An arginine juts from a helix of the DNA repair protein RadC from Alcaligenaceae, placing a positive charge beside a patch of leucines and alanines. That surface is the target for a 66-residue minibinder.

Target sequence: MNRPAVVRDFCISLLSHEVVEKCLLLLVNTRHQLIHHEEASRGTLNQTAVYPREIAATALRHNAWGVILAHNHPSGLAQPSLADIQLTQQLRRGLALLDIRLVDHIIVAGATAISLAELGKL

Starting binder: QLDLSKFTPYQQEVLLALDELYGIRAIAMRNATSPEERAAIQRRFDRGERRLERRFYRRFGLPEPQ

Modelled complex:
């Protein structure tokens, strides 16, 4: 998972067919190897659907160095909303208290994906 | 319910503080009836978040991965 294209392709493979919003949590070690992934939520991604406590607890149980968040836009528009950016930044700050990195947030729309890290929106 | 027995005392303290901060906002937002009330709730959350960061970690923003 240390190459952006590999991360995007993996997220597309899991999310491109979804017709409702679905959020994934990917856990990585210091070598950026994927050690765990799971569904974090279904439905519209918002402040009440993504719980930093649950994400942090899951990362700690797996001894993760970092977290990648991913979700799809069923609309086909990959552009992050303000809410997506704000949620991402809040999660990053919360995870940092436990020395867990938010490595990226990937948005999948159809067969494409955008990285918030590449956009400077972490 | 979150099983805290598997975490260090520091980790437990941080997890409980995050749960409380986010939980208070969630309850308040569920009861909010206007955009002005929601904005006020968000400002309270932002102040609480800054206090929590000062309590546990003195950096503003996140360390950049290198």
């Amino acid at each position: 998972m240390n190459r952006p294209a590999v991360v995007r392709d993996f997220c597309i493979s899991l999310l491109s067919h979804e017709v409702v919003e679905k959020c994934l949590l990917l856990l990585v070690n210091t070598r950026h190897q994927l050690i765990h992934h799971e569904e974090a939520s279904r439905g519209t991604l918002n402040q009440t659907a993504v719980y930093p406590r649950e994400i942090a607890a899951t990362a700690l149980r797996h001894n993760a160095w970092g977290v990648i968040l991913a979700h799809n836009h069923p609309s086909g528009l990959a552009q992050p909303s303000l809410a997506d950016i704000q949620l991402t930044q809040q999660l990053r700050r919360g995870l940092a208290l436990l020395d867990i990195r938010l490595v990226d947030h990937i948005i999948v729309a159809g067969a494409t994906a955008i990285s918030l890290a590449e956009l400077g929106k972490l | 319910q979150l099983d805290l027995s598997k975490f260090t005392p520091y980790q437990q303290e941080v997890l409980l503080a995050l749960d409380e901060l986010y939980g208070i906002r969630a309850i308040a937002m569920r009861n909010a009836t206007s955009p002005e009330e929601r904005a006020a709730i968000q400002r309270r959350f932002d102040r609480g978040e800054r206090r929590l960061e000062r309590r546990f970690y003195r950096r503003f923003g996140l360390p950049e991965p290198q």

Every structure and verdict here comes from computation, not measurement. Each design is compared with the reference, the best binder so far.

What does Y57K do in the binder's second helix?

Prediction: The design ranks far worse. Y57 rests against target L97, and with lysine no reliable complex emerges. A charge probably suits that greasy neighbour poorly.

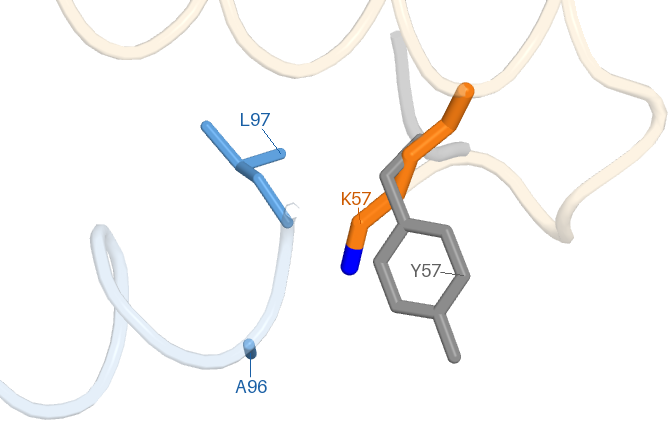
Y57K overlaid on the earlier pose near target A96 and L97, with the old side chain gray, the new orange and target residues blue. Only one of the repeated predictions is pictured each time, with dashes for its possible hydrogen bonds; some don't hold up in repeat predictions, and the text doesn't count them.

How about L15Y, in the first helix?

Prediction: Predicted binding is much weaker. Leucine nestles against target R53 and A56, whereas the tyrosine design cannot be placed confidently. The ring may be too bulky.

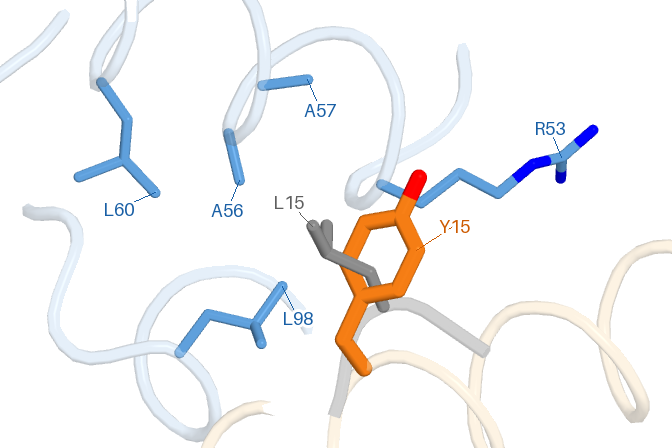
L15Y beside target R53, A56, A57, L60 and L98.

And Y22E, further along that helix?

Prediction: The modelled interaction gets far weaker. Tyrosine covers target P52, a nonpolar contact that glutamate is presumably ill suited to replace, and the pose becomes uncertain.

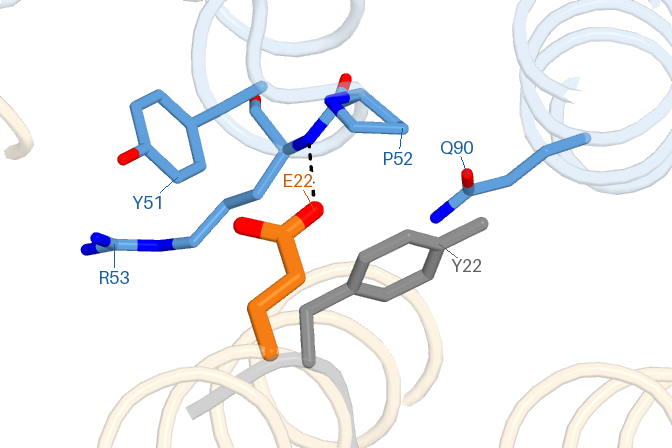
Y22E near target Y51, P52, R53 and Q90.

What follows from the first-helix swap D19N?

Prediction: It ranks worse. Asparagine still touches target R53, but a hydrogen bond replaces aspartate's salt bridge. The lost charge attraction may matter in this setting.

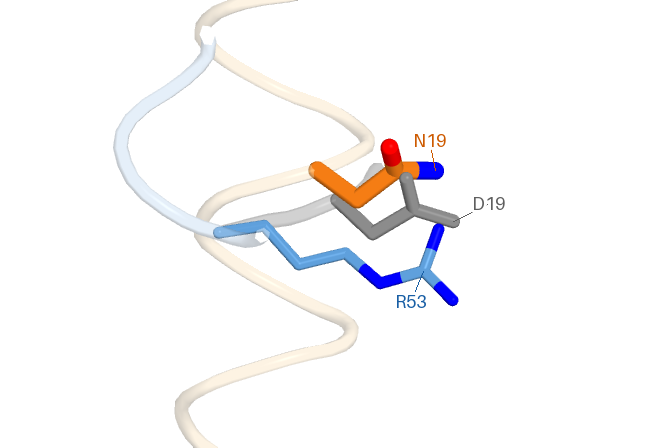
D19N next to target R53.

What about two loop swaps, K6Q and P65I?

Prediction: Predicted binding is improved, and both enter the reference. Q6 settles against target R61, where lysine's positive charge may have been unwelcome, and binder R25 gains a hydrogen bond to target Q47. Position 65 makes no lasting contact either way, but neither swap can be credited alone.

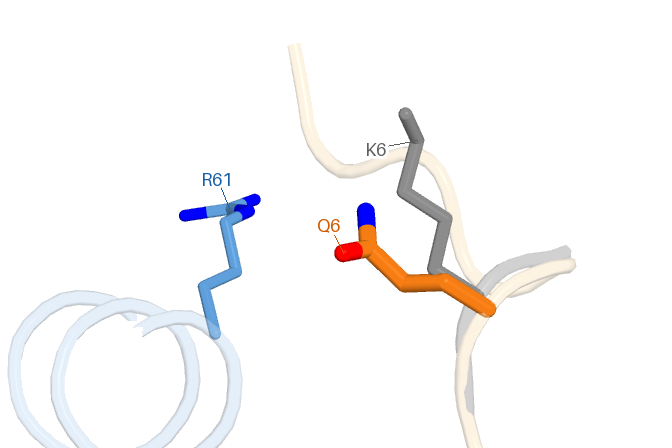
K6Q beside target R61.

How does R25H fare in the first helix?

Prediction: Predicted binding is reduced. Arginine hydrogen-bonds to target Q47 and Q90, which the shorter histidine apparently cannot reach. A new bond from binder Y22 to the target's Q90 backbone does not compensate.

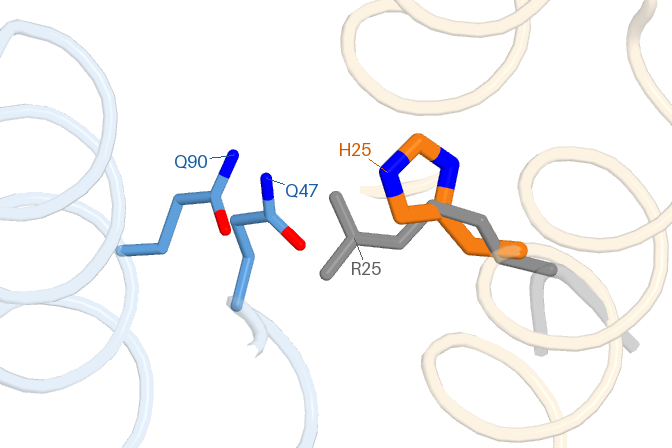
R25H with target Q47 and Q90.

What if the first helix takes Y10R and Y22F?

Prediction: The pair ranks far worse. Binder position 10 loses its hydrogen bond to the target's L97 backbone, while F22 stays against target P52. Contacts with target R61 and L98 also slip, so the damage is hard to assign.

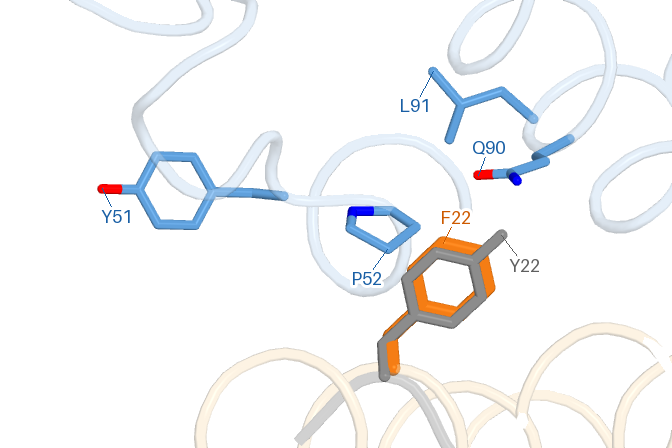
Y22F among target Y51, P52, Q90 and L91.

What happens with F7D, in the binder's opening loop?

Prediction: Predicted binding is essentially unchanged, and the reference stays. Aspartate gives up the ring's contacts with target A57, L60 and R61, but the binder adopts a different pose. That makes it unsafe to call F7 dispensable in the original one.

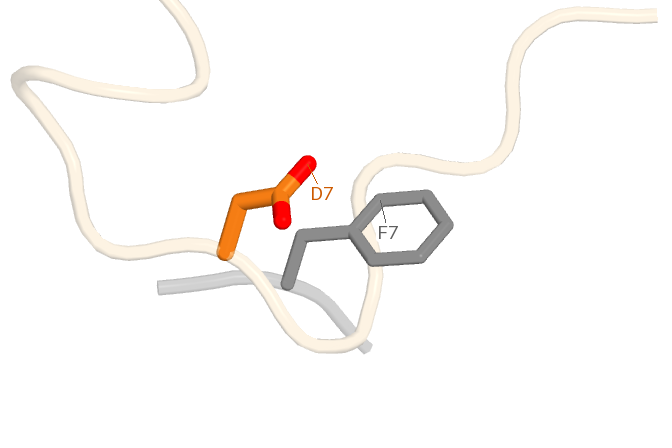
F7D, with the old binder overlaid on the new pose.

How do F56I and F60M affect the second helix's fit?

Prediction: Predicted binding is much weaker. No convincing pose remains, although F56 only grazes target L97 and F60 has no steady partner on the target. Those contacts do not explain the drop; perhaps the rings support the binder's own fold.

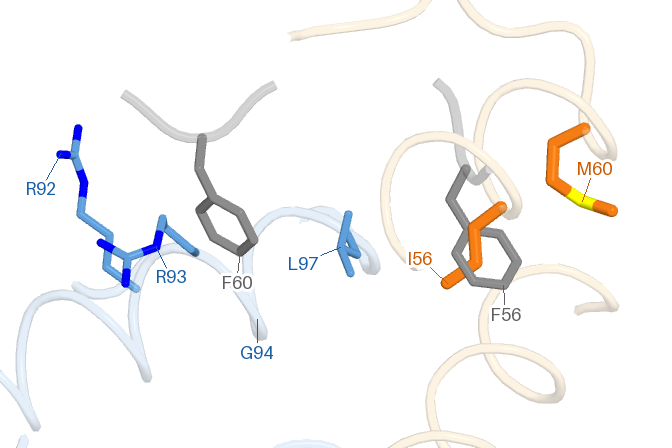
F56I and F60M overlaid on the earlier pose near target R92, R93, G94 and L97.

What about D19G and E49F, one in each helix?

Prediction: The modelled interaction gets stronger, making this the reference. Both positions surrender salt bridges, to target R53 and R93 respectively, and binder R25 loses its bond to target Q90. G19 merely brushes the target, but F49 lies against its Q90 and R93. That packing may outweigh the losses, though the swaps are not separated.

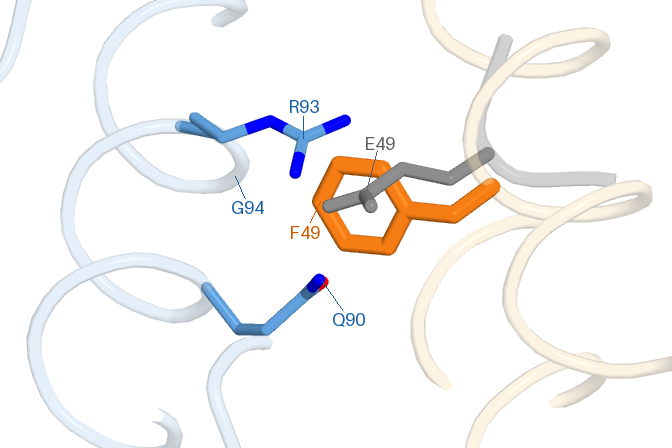
E49F beside target Q90, R93 and G94.

Where do Y10R and L18M, both in the first helix, lead?

Prediction: This design ranks worse. Methionine presses on target P52, R53 and G94, which leucine only skims, but R10 again forfeits the bond to the target's L97 backbone. That loss is a plausible cause.

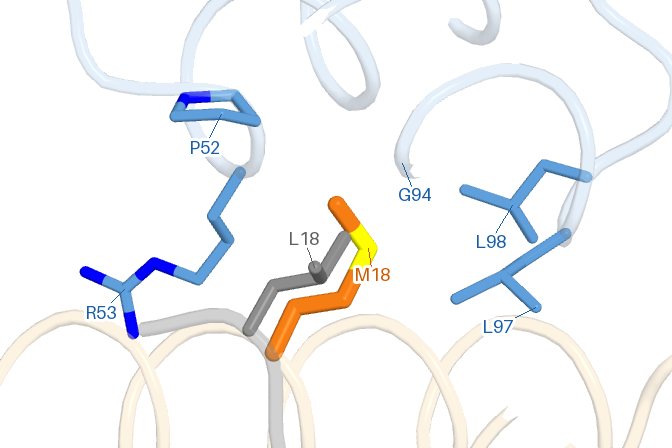
L18M among target P52, R53, G94, L97 and L98.

And L18M with the second-helix swap Q42I?

Prediction: Predicted binding is weaker. M18 again packs more fully, also reaching target A56, and I42 finds target Q86. Binder D46 gains a salt bridge to target R93, but binder R50 brings a like charge close by. The contacts give no clear explanation.

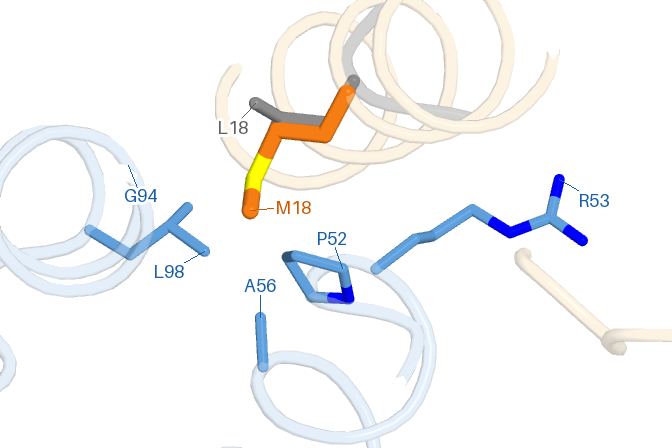
L18M with target P52, R53, A56, G94 and L98.

What comes of F7Y together with G19D?

Prediction: The modelled interaction gets weaker. Tyrosine hydrogen-bonds to the target's A57 backbone but leaves its R61. D19 restores the salt bridge to target R53, while binder L15 loses target A56 and A57. The polar gains may not repay the lost packing.

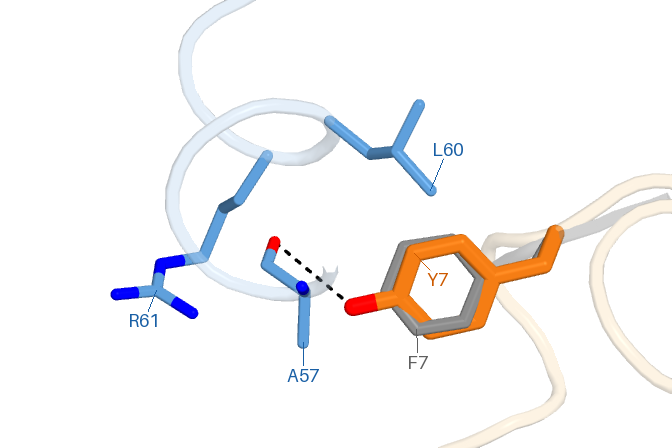
F7Y near target A57, L60 and R61.

What does S34G do in the loop between the helices?

Prediction: It ranks about level and is not kept. Neither serine nor glycine holds on to the target, though binder R25 regains its bond to target Q90.

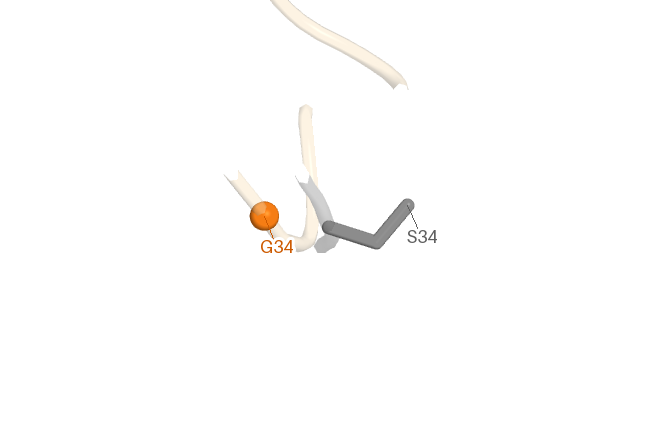
S34G, with no target residue close enough to draw.

How do Q6L and F7L fare in the opening loop?

Prediction: Predicted binding is reduced. Neither leucine reaches target R61, and L7 keeps only target L60. Binder L15 also loses target A57. In this pose, leucine seems to cover the patch less well than phenylalanine.

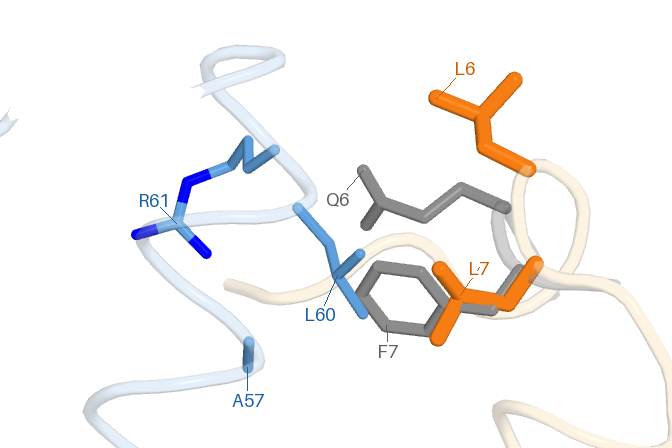
Q6L and F7L beside target A57, L60 and R61.

What about G19D with I65D, in the binder's tail?

Prediction: The combination ranks worse. The salt bridge to target R53 returns, as does binder R25's bond to target Q90, while position 65 stays out of contact. Binder L15 again loses target A57, hinting that aspartate at 19 now disturbs nearby packing.

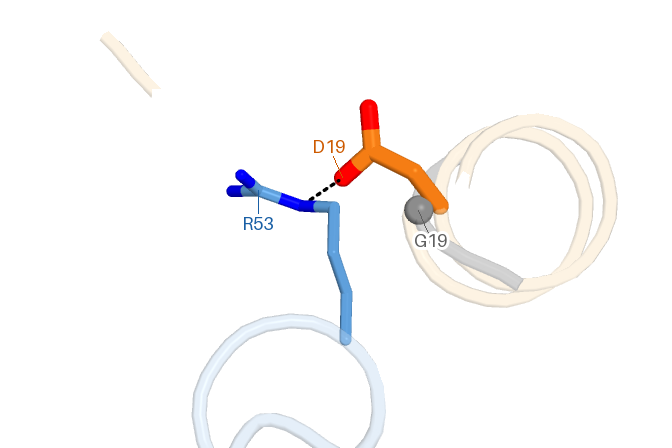
G19D next to target R53.

What does F56L do on its own in the second helix?

Prediction: Predicted binding is stronger, and the swap joins the reference. Leucine keeps the contact with target L97 as the pose shifts. Binder L15 trades target L98 for L60, and binder L18 closes on target R53 and G94. The smaller side chain may allow a snugger fit, even though binder E53 loses its salt bridge to target R93.

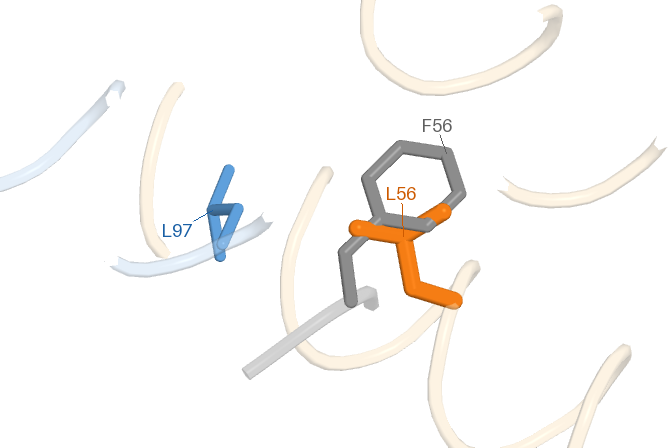
F56L against target L97.

How about Y22F with the second-helix swap D46V?

Prediction: Predicted binding is weaker. F22 keeps target P52 and Q90 and adds L87, but lacks the hydroxyl for tyrosine's bonds to the target backbone at Q90 and G94. Valine drops the salt bridge to target R93. Either loss could be responsible.

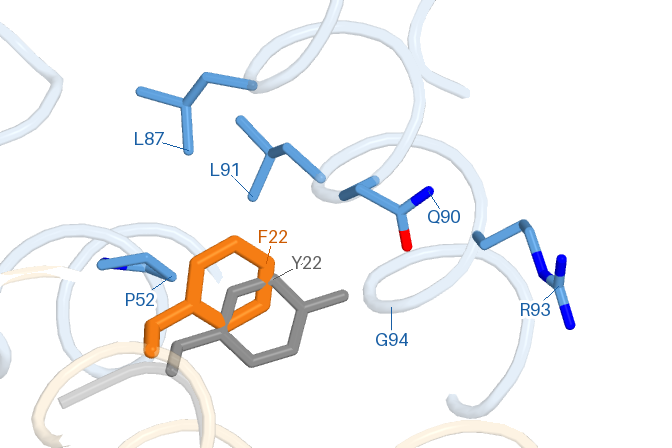
Y22F among target P52, L87, Q90, L91, R93 and G94.

The best design overall carries K6Q, D19G, E49F, F56L and P65I. It ranks far better than the start, with a confidently predicted interface.

Final binder: QLDLSQFTPYQQEVLLALGELYGIRAIAMRNATSPEERAAIQRRFDRGFRRLERRLYRRFGLPEIQ

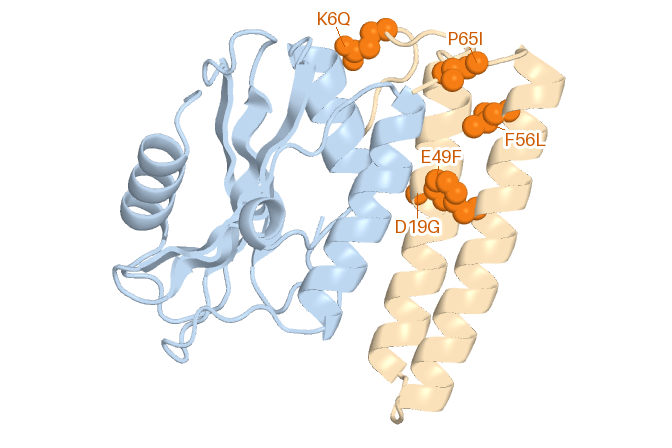
The final complex, with the target pale blue, the binder pale orange and side chains changed from the start as orange spheres.

Against this target, the predictions favor well-fitted nonpolar packing. Binder V14, L15 and L18 cover the surface around target A56, G94 and L98, while binder F49 and L56 meet target L97. At the edge, binder Q6 and F7 lie against target R61. Tyrosine is favored at binder positions 10 and 22, where it can hydrogen-bond to the target backbone, although the evidence for those bonds comes from paired swaps.

Salt bridges appear negotiable. Binder D46 pairs with target R93, yet glycine at binder position 19 with phenylalanine at 49 outranks the original acids. The predictions argue against lysine at binder position 57, glutamate at 22, a bulky tyrosine at 15, histidine at 25, and combining isoleucine at 56 with methionine at 60.